User: How does a helical binder grip a flat beta sheet where small, polar side chains lie between a few greasy and charged ones? That is the problem posed by this DUF4249 family protein from Chitinophaga.

The target: MNMTAFNTHILRLAAILLTAGLFVSCSKDKPAPPGGGGYPKEVTIEYKVTVLTGGLTVGNIDYVNETGGITMDRDKPLPYSKSFKRTVNQYEYATFTFASSKPGSVKAEILVNGQPMETQTFAGSSGSFAGSVKYIFP

The starting binder, a 93-residue minibinder: MSEDLDIEFSDSTDEEVQELAFRLVTFLDVGEETGDDEFIEGTLEQTAEKLDELDPEEKRKALREMARLVSENFDDERVEREVYDFVEEQLRK

Predicted complex (target, then binder):
């Protein structure tokens, strides 16, 4: 039985190693779509950031682009808008992050074919702040 | 015999660390929610490439921020595990 070395290491690393070793999640299978209407489809995706408070003039945006990869836009003027077409399948997604080096607040939106599908407000009162918004195609 | 760590913090360095950590955690959350293993792998690879551009001290700071963000802001054990595994791997480099 595995008693000697196992017990010694448990005393020094128990909290961290137990957490790391015991919580390995299996990948979940993506559920089959229930009769998804109209996929694959071409949509126009827009990522939009508008300033609410703090007089913010620039920000950093990382977003899922037209290929499904990540584009990193740095020091972009606000208000920000980026629009592109993408062919999407059910359960694909659009997402972006926004970051500001100065306090204030913004409204962040994901629009699909001109319709706001997700809207969030991000704010920081004393320093830099960040937020994210995502939309998963139903 | 205390050693002074004379670190000049620039706003861009601290902001870059915070943004990198925030992006990793949030994009891993999206990838786990949607089961997109390729996006998860790509996010981890891109993050590792960015970490390799930092000085060793800035890299360690970014890794600590990643661990802090996931522990304080997420209650999804799968995302937490993925971040902790990534942090541990990067620290071994």
């Amino acid at each position: 039985m595995n008693m000697t070395a196992f017990n010694t290491h448990i005393l020094r690393l128990a909290a961290i190693l137990l957490t790391a070793g015991l919580f390995v999640s299996c990948s979940k299978d993506k559920p089959a779509p229930p009769g998804g209407g109209g996929y694959p489809k071409e949509v126009t995706i827009e990522y939009k950031v508008t300033v609410l408070t703090g007089g913010l003039t620039v920000g950093n945006i990382d977003y899922v682009n037209e290929t499904g990869g990540i584009t990193m836009d740095r020091d972009k003027p606000l208000p920000y808008s980026k629009s592109f077409k993408r062919t999407v399948n059910q359960y694909e997604y659009a997402t972006f992050t926004f970051a500001s080096s100065k306090p204030g607040s913004v409204k962040a939106e994901i629009l699909v074919n001109g319709q706001p599908m997700e809207t969030q407000t991000f704010a920081g009162s004393s320093g830099s702040f960040a937020g994210s918004v995502k939309y998963i195609f139903p | 015999m205390s050693e002074d760590l004379d670190i000049e913090f620039s706003d861009s360095t601290d902001e870059e660390v915070q943004e990198l950590a925030f992006r990793l955690v949030t994009f891993l959350d999206v990838g786990e929610e949607t089961g997109d293993d390729e996006f998860i792998e790509g996010t981890l690879e891109q993050t590792a490439e960015k970490l390799d551009e930092l000085d060793p001290e800035e890299k360690r700071k970014a890794l600590r921020e990643m661990a802090r963000l996931v522990s304080e802001n997420f209650d999804d054990e799968r995302v937490e595990r993925e971040v902790y595994d990534f942090v541990e791997e990067q620290l071994r480099k």

Reply: It has to cover the greasy patches while finding partners for the polar groups it buries. All structures and binding effects here are computed, with no experiment behind them. Each mutant alters the baseline, the best binder so far, and replaces it only if predicted to do better.

User: Does p.Phe22Tyr + p.Asp36Phe hurt binding?

Reply: Yes, badly, in the prediction. Phe22 in the first helix lies over target Thr97 and Ala130 to Ser132, while the loop residue Asp36 hydrogen-bonds to target Tyr93. The mutant has no reliable docking. Burying a hydroxyl or losing that bond could be responsible.

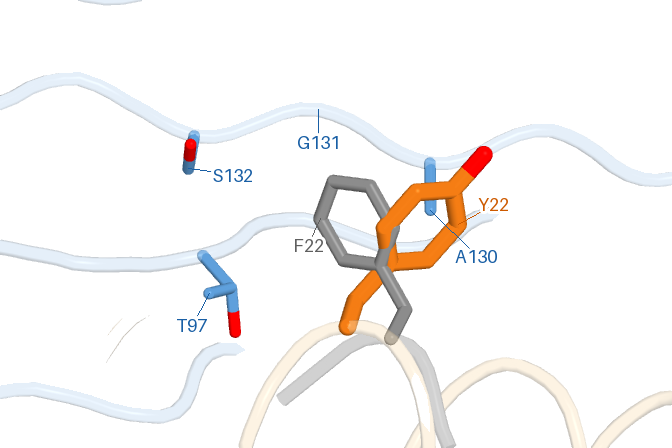
The p.Phe22Tyr site by target Thr97, Ala130, Gly131 and Ser132, with the old side chain gray, the new one orange and target residues blue. These views use one predicted model apiece and draw its polar contacts as dashes; the text goes by what most predictions agree on, which may be fewer bonds.

User: Evaluate p.Ile7Leu: better, worse or equivalent?

Reply: Equivalent, as modelled. Ile7, in the binder's strand, has no persistent contact. Leu7 pairs its backbone with target Ala130, to no evident benefit.

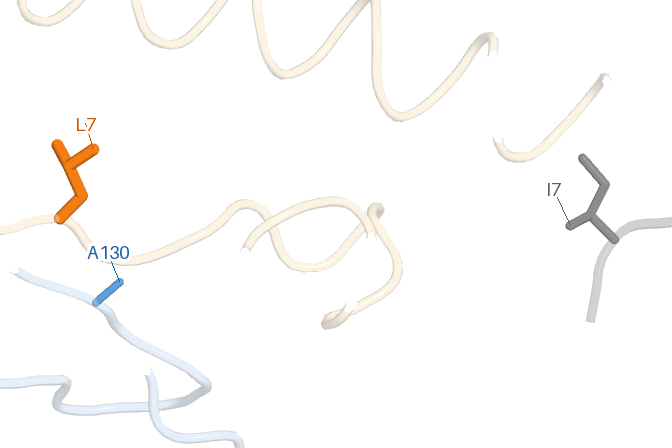
The p.Ile7Leu change beside target Ala130.

User: Would p.Phe27Met raise or lower binding relative to the baseline?

Reply: Lower it, the prediction says. Phe27 in the first helix covers target Asp62, Ile70, Thr95 and Thr97. Methionine yields no trustworthy complex, perhaps because a flexible chain cannot replace a broad ring.

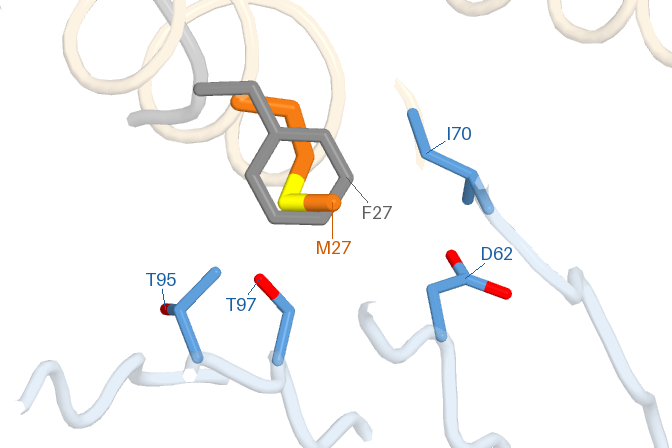
The p.Phe27Met change among target Asp62, Ile70, Thr95 and Thr97.

User: With p.Thr26Leu, is binding tightened or loosened?

Reply: Greatly loosened, by the look of the model. Thr26 rests against target Ser132, and with leucine the placement becomes uncertain. The larger side chain may not fit this particular arrangement.

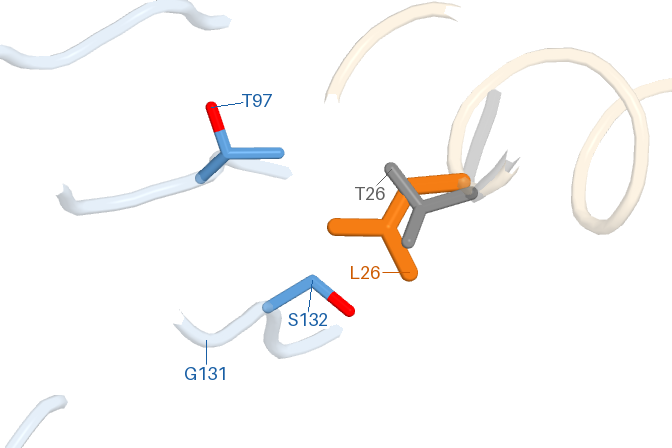
The p.Thr26Leu site near target Thr97, Gly131 and Ser132.

User: Does p.Phe27Arg hurt?

Reply: Yes, the predicted loss is large, and no convincing complex forms. Although target Asp62 is nearby, arginine presumably gives up the ring's packing and brings charge against target Ile70.

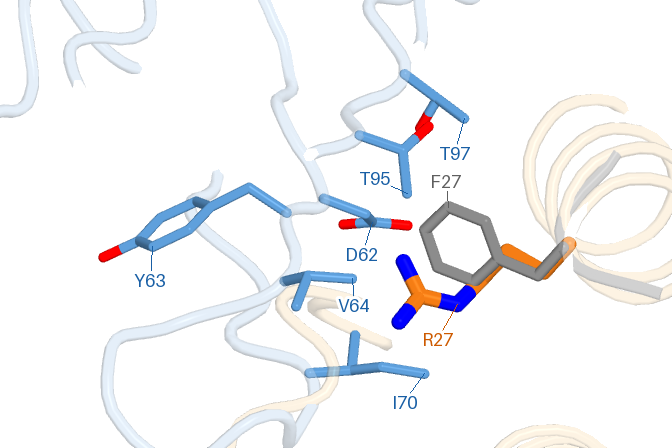
The p.Phe27Arg site near target Asp62, Ile70, Thr95 and Thr97.

User: How does p.Glu19Leu + p.Asp36Leu + p.Arg78Gln rate?

Reply: A worse binder by prediction, with no dependable docking. Leucines cannot keep the hydrogen bonds from Glu19 to target Asn60 and from Asp36 to target Tyr93. Arg78, in the fourth helix, has no contact to lose. The blame cannot be divided.

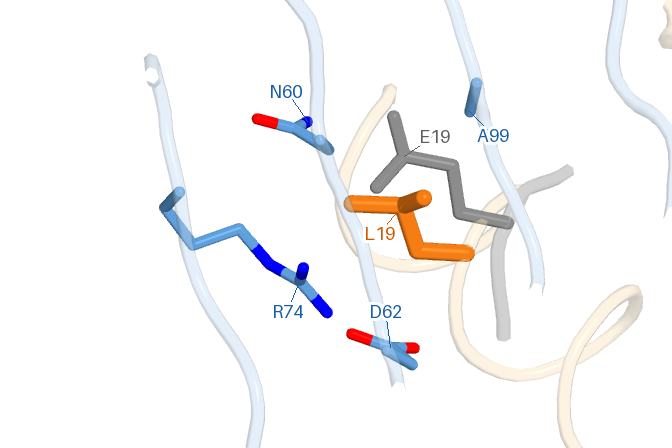
The p.Glu19Leu site near target Asn60, Asp62, Arg74 and Ala99.

User: Should p.Phe39Leu + p.Glu77Arg + p.Arg78Lys raise or lower binding?

Reply: Neither; predicted binding holds. Phe39 in the second helix touches target Val64, Ile70 and Tyr93. Leucine keeps the last two, which seems sufficient. Positions 77 and 78 stay off the interface.

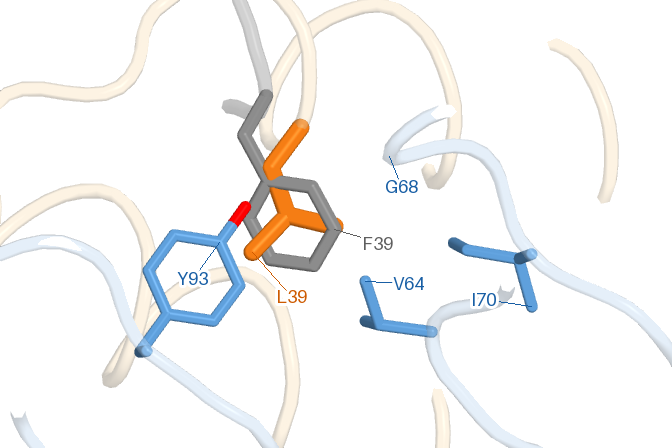
The p.Phe39Leu change among target Val64, Ile70 and Tyr93.

User: Is binding tighter or looser with p.Asp37Met?

Reply: Looser, as computed. Neither side chain at this second-helix position holds the target, but the binder shifts. Its Phe22, Phe27 and Thr34 lose target Ser132, Thr97 and Ile136 respectively, while Phe27 gains target Tyr63 and Val64. The effect appears indirect.

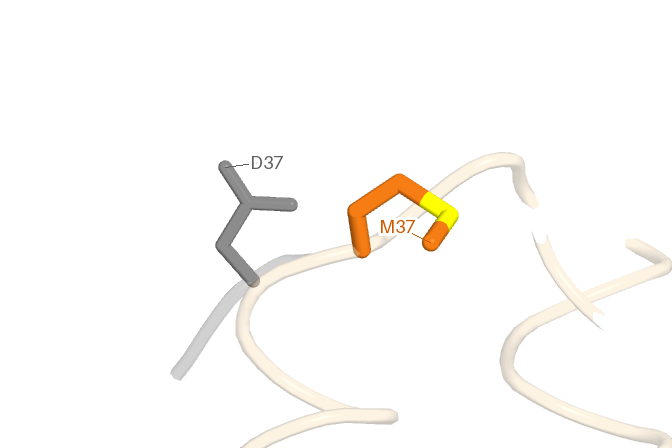
The p.Asp37Met change, with no target residue close enough to draw.

User: Does p.Gly42Asp + p.Arg78Glu do harm?

Reply: No, predicted binding is essentially unchanged. Neither position engages the target before or after, although the binder moves and its Asp36 stops packing against target Tyr93.

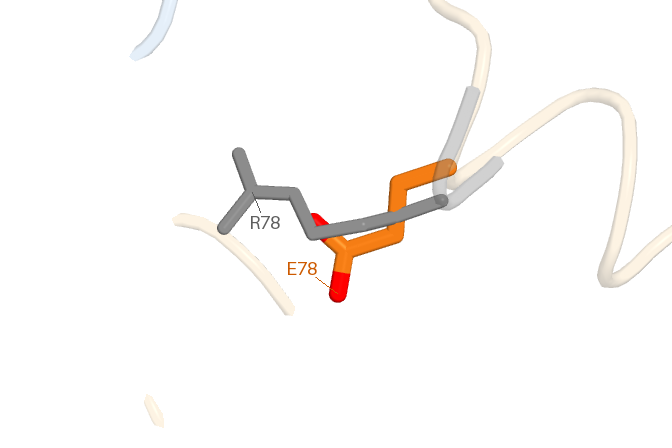
The p.Arg78Glu change, with no target residue in range.

User: Is p.Val30Gln + p.Asp37Gln better, worse or equivalent?

Reply: Worse in the model, which cannot place it reliably. Val30 in the first helix nestles against target Tyr93 and Lys134, where a longer polar chain may fit poorly. However, replacing Asp37 could also contribute.

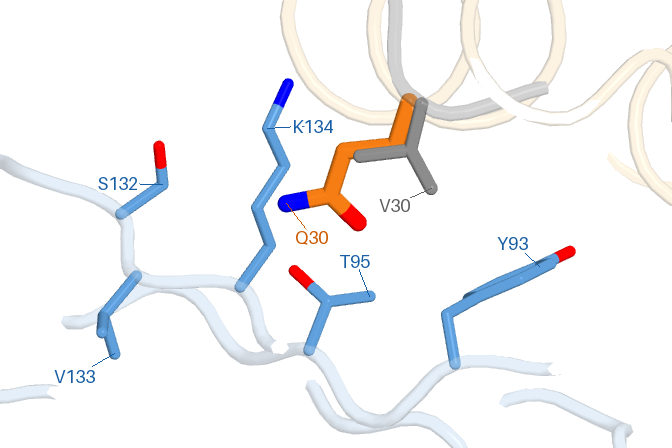
The p.Val30Gln site near target Tyr93, Thr95 and Lys134.

User: Which way would p.Arg78Val + p.Arg81Asn move binding?

Reply: Neither way, by prediction. Both sit in the fourth helix, without lasting target contacts in either version.

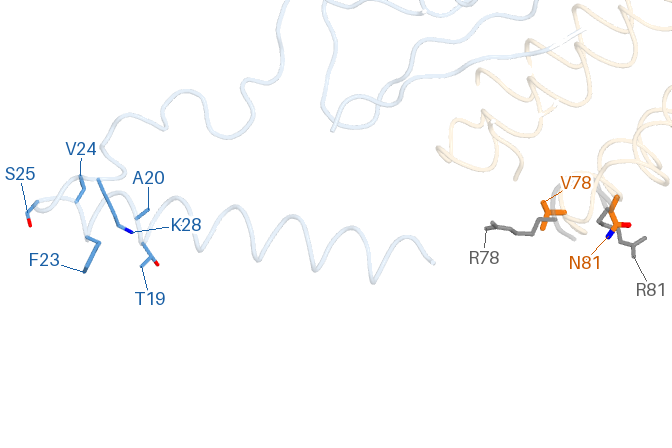
The p.Arg78Val + p.Arg81Asn changes, with target Thr19, Ala20, Phe23, Val24, Ser25 and Lys28.

User: Does p.Glu3Asn + p.Asp4Gln tighten or loosen binding?

Reply: It tightens predicted binding greatly and becomes the baseline. The two acids, at the start of the binder's strand, make no stable contact. Asn3 now hydrogen-bonds to target Glu118 and pairs its backbone with target Lys134, while Gln4 lies against target Gln120 and Phe122. Removing negative charge near that glutamate plausibly lets the strand settle along the sheet's edge, though neither change is tested alone.

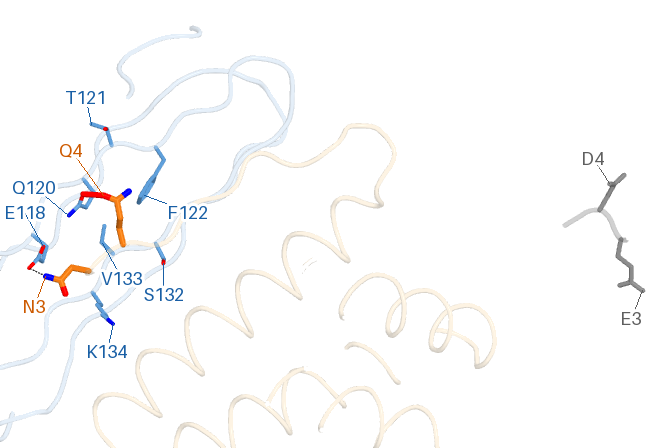
The p.Glu3Asn + p.Asp4Gln changes near target Glu118, Gln120, Phe122 and Lys134.

User: Does p.Glu19Leu + p.Thr26Leu + p.Thr34Val hurt?

Reply: No, it is predicted to help, and all three carry forward. Leu19 trades a hydrogen bond for packing against target Asn60 and Arg74. Leu26 gives up target Ser132, keeps Thr97 and reaches Ala130 and Gly131. Val34 adds target Lys134 to Tyr93 and Ile136.

The first helix is now greasier and the binder shifts. Since Leu26 alone fares badly in the starting design, its fit seems to depend on the surrounding changes.

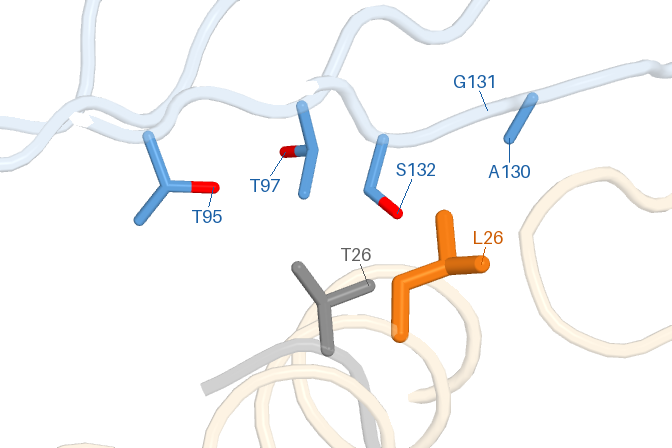
The p.Thr26Leu change over target Thr97, Ala130, Gly131 and Ser132.

User: What is the verdict on p.Arg23Ser?

Reply: A worse binder, as modelled. Arg23 in the first helix forms a salt bridge with target Asp62 and leans on Met72. Serine still hydrogen-bonds to that aspartate but is too short to cover the methionine. Lost charge or lost bulk could explain it.

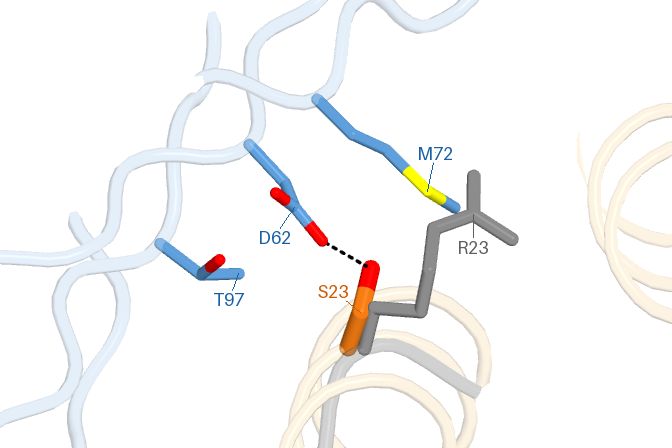
The p.Arg23Ser change near target Asp62, Met72 and Thr97.

User: Would p.Asp36Asn raise or lower binding?

Reply: Lower it sharply, according to the model. The binder shifts, yet asparagine keeps both the hydrogen bond and the packing with target Tyr93, so these contacts do not explain the loss. The charge may matter, perhaps for the loop's shape.

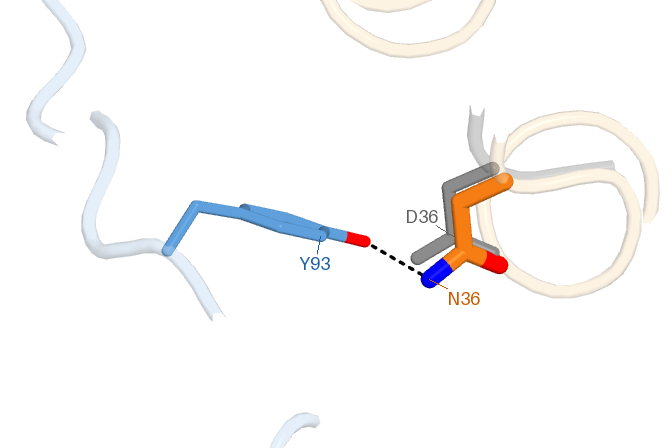
The p.Asp36Asn change beside target Tyr93.

User: Is binding tightened or loosened by p.Arg23Tyr?

Reply: Seemingly neither, in the prediction, so arginine stays. Tyrosine loses the salt bridge but covers target Asp62, Ile70 and Met72, and avoids a like charge near target Arg74. Taken with serine, this suggests that coverage matters more here than charge.

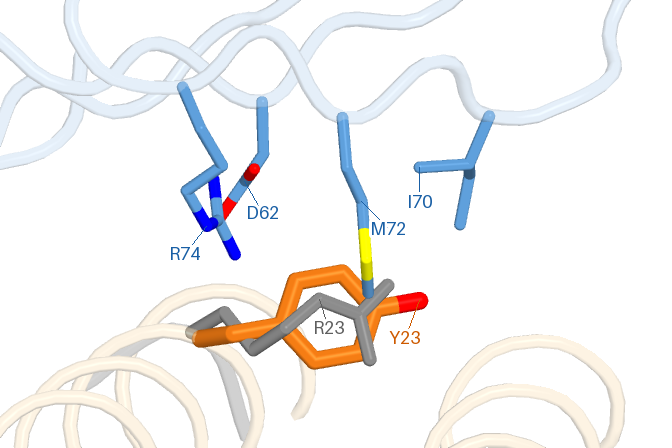
The p.Arg23Tyr change among target Asp62, Ile70, Met72 and Arg74.

User: Does p.Gly42Arg hurt?

Reply: No, it improves predicted binding and joins the baseline. Gly42 in the second helix touches nothing on the target. Arginine hydrogen-bonds to the backbone of target Gly68 and lies along Gly69 and Ile70. Its length and donor groups probably supply what the earlier aspartate could not.

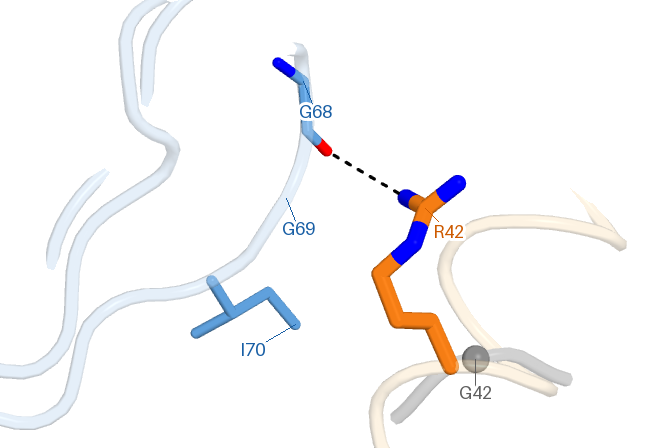
The p.Gly42Arg change beside target Gly68, Gly69 and Ile70.

User: Evaluate p.Leu5Ile + p.Ile7Leu.

Reply: Worse, as computed. Position 5 keeps its backbone bond to target Ala130, but Leu7 only grazes target Ser128, whose backbone pairs with Ile7. Binder Glu15 also loses its hydrogen bond to target Ser101. Weaker strand pairing is a plausible cause, though p.Ile7Leu alone is neutral in the starting design.

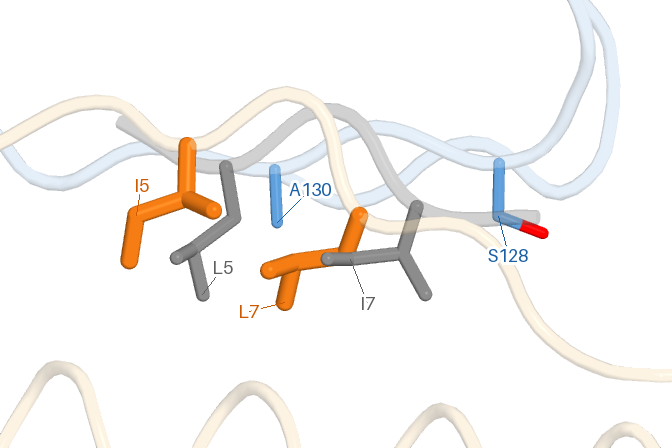
The p.Leu5Ile + p.Ile7Leu changes along target Ser128 and Ala130.

User: Which design comes out best, and what does this target want?

Reply: The best carries p.Glu3Asn + p.Asp4Gln + p.Glu19Leu + p.Thr26Leu + p.Thr34Val + p.Gly42Arg. It is predicted to bind far better than the start, with a confidently modelled interface.

Its sequence: MSNQLDIEFSDSTDEEVQLLAFRLVLFLDVGEEVGDDEFIERTLEQTAEKLDELDPEEKRKALREMARLVSENFDDERVEREVYDFVEEQLRK

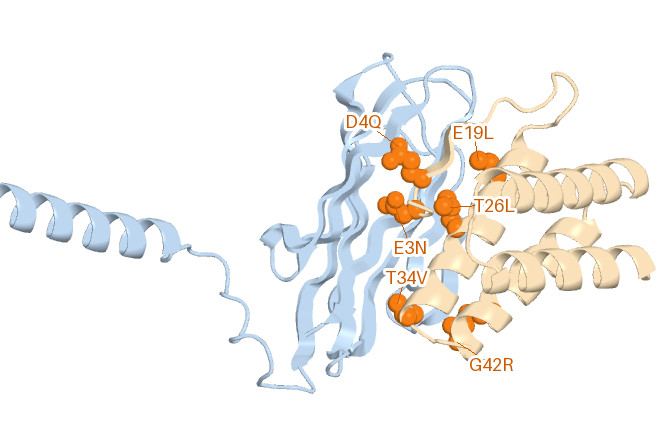
The final complex, with the target pale blue, the binder pale orange and the changed side chains as orange spheres.

The predictions favor a binder strand paired with target Ser128, Ala130 and Ser132, with neutral amides at binder positions 3 and 4, followed by Leu5 and Ile7. On the first helix, they favor keeping Phe22, Phe27 and Val30 against the sheet, adding Leu19, Leu26 and Val34 as a set, and placing a large residue at 23 to cover target Asp62 and Met72.

Beyond that helix, they favor Asp36 beside target Tyr93, a hydrophobic residue at 39, and Arg42 reaching the backbone of target Gly68. Binder positions 77, 78 and 81 appear tolerant. The changes to avoid, on these predictions, are trading Phe27 for a flexible or charged chain, shrinking residue 23, enlarging residue 26 alone in the starting design, and replacing Asp36 or Asp37.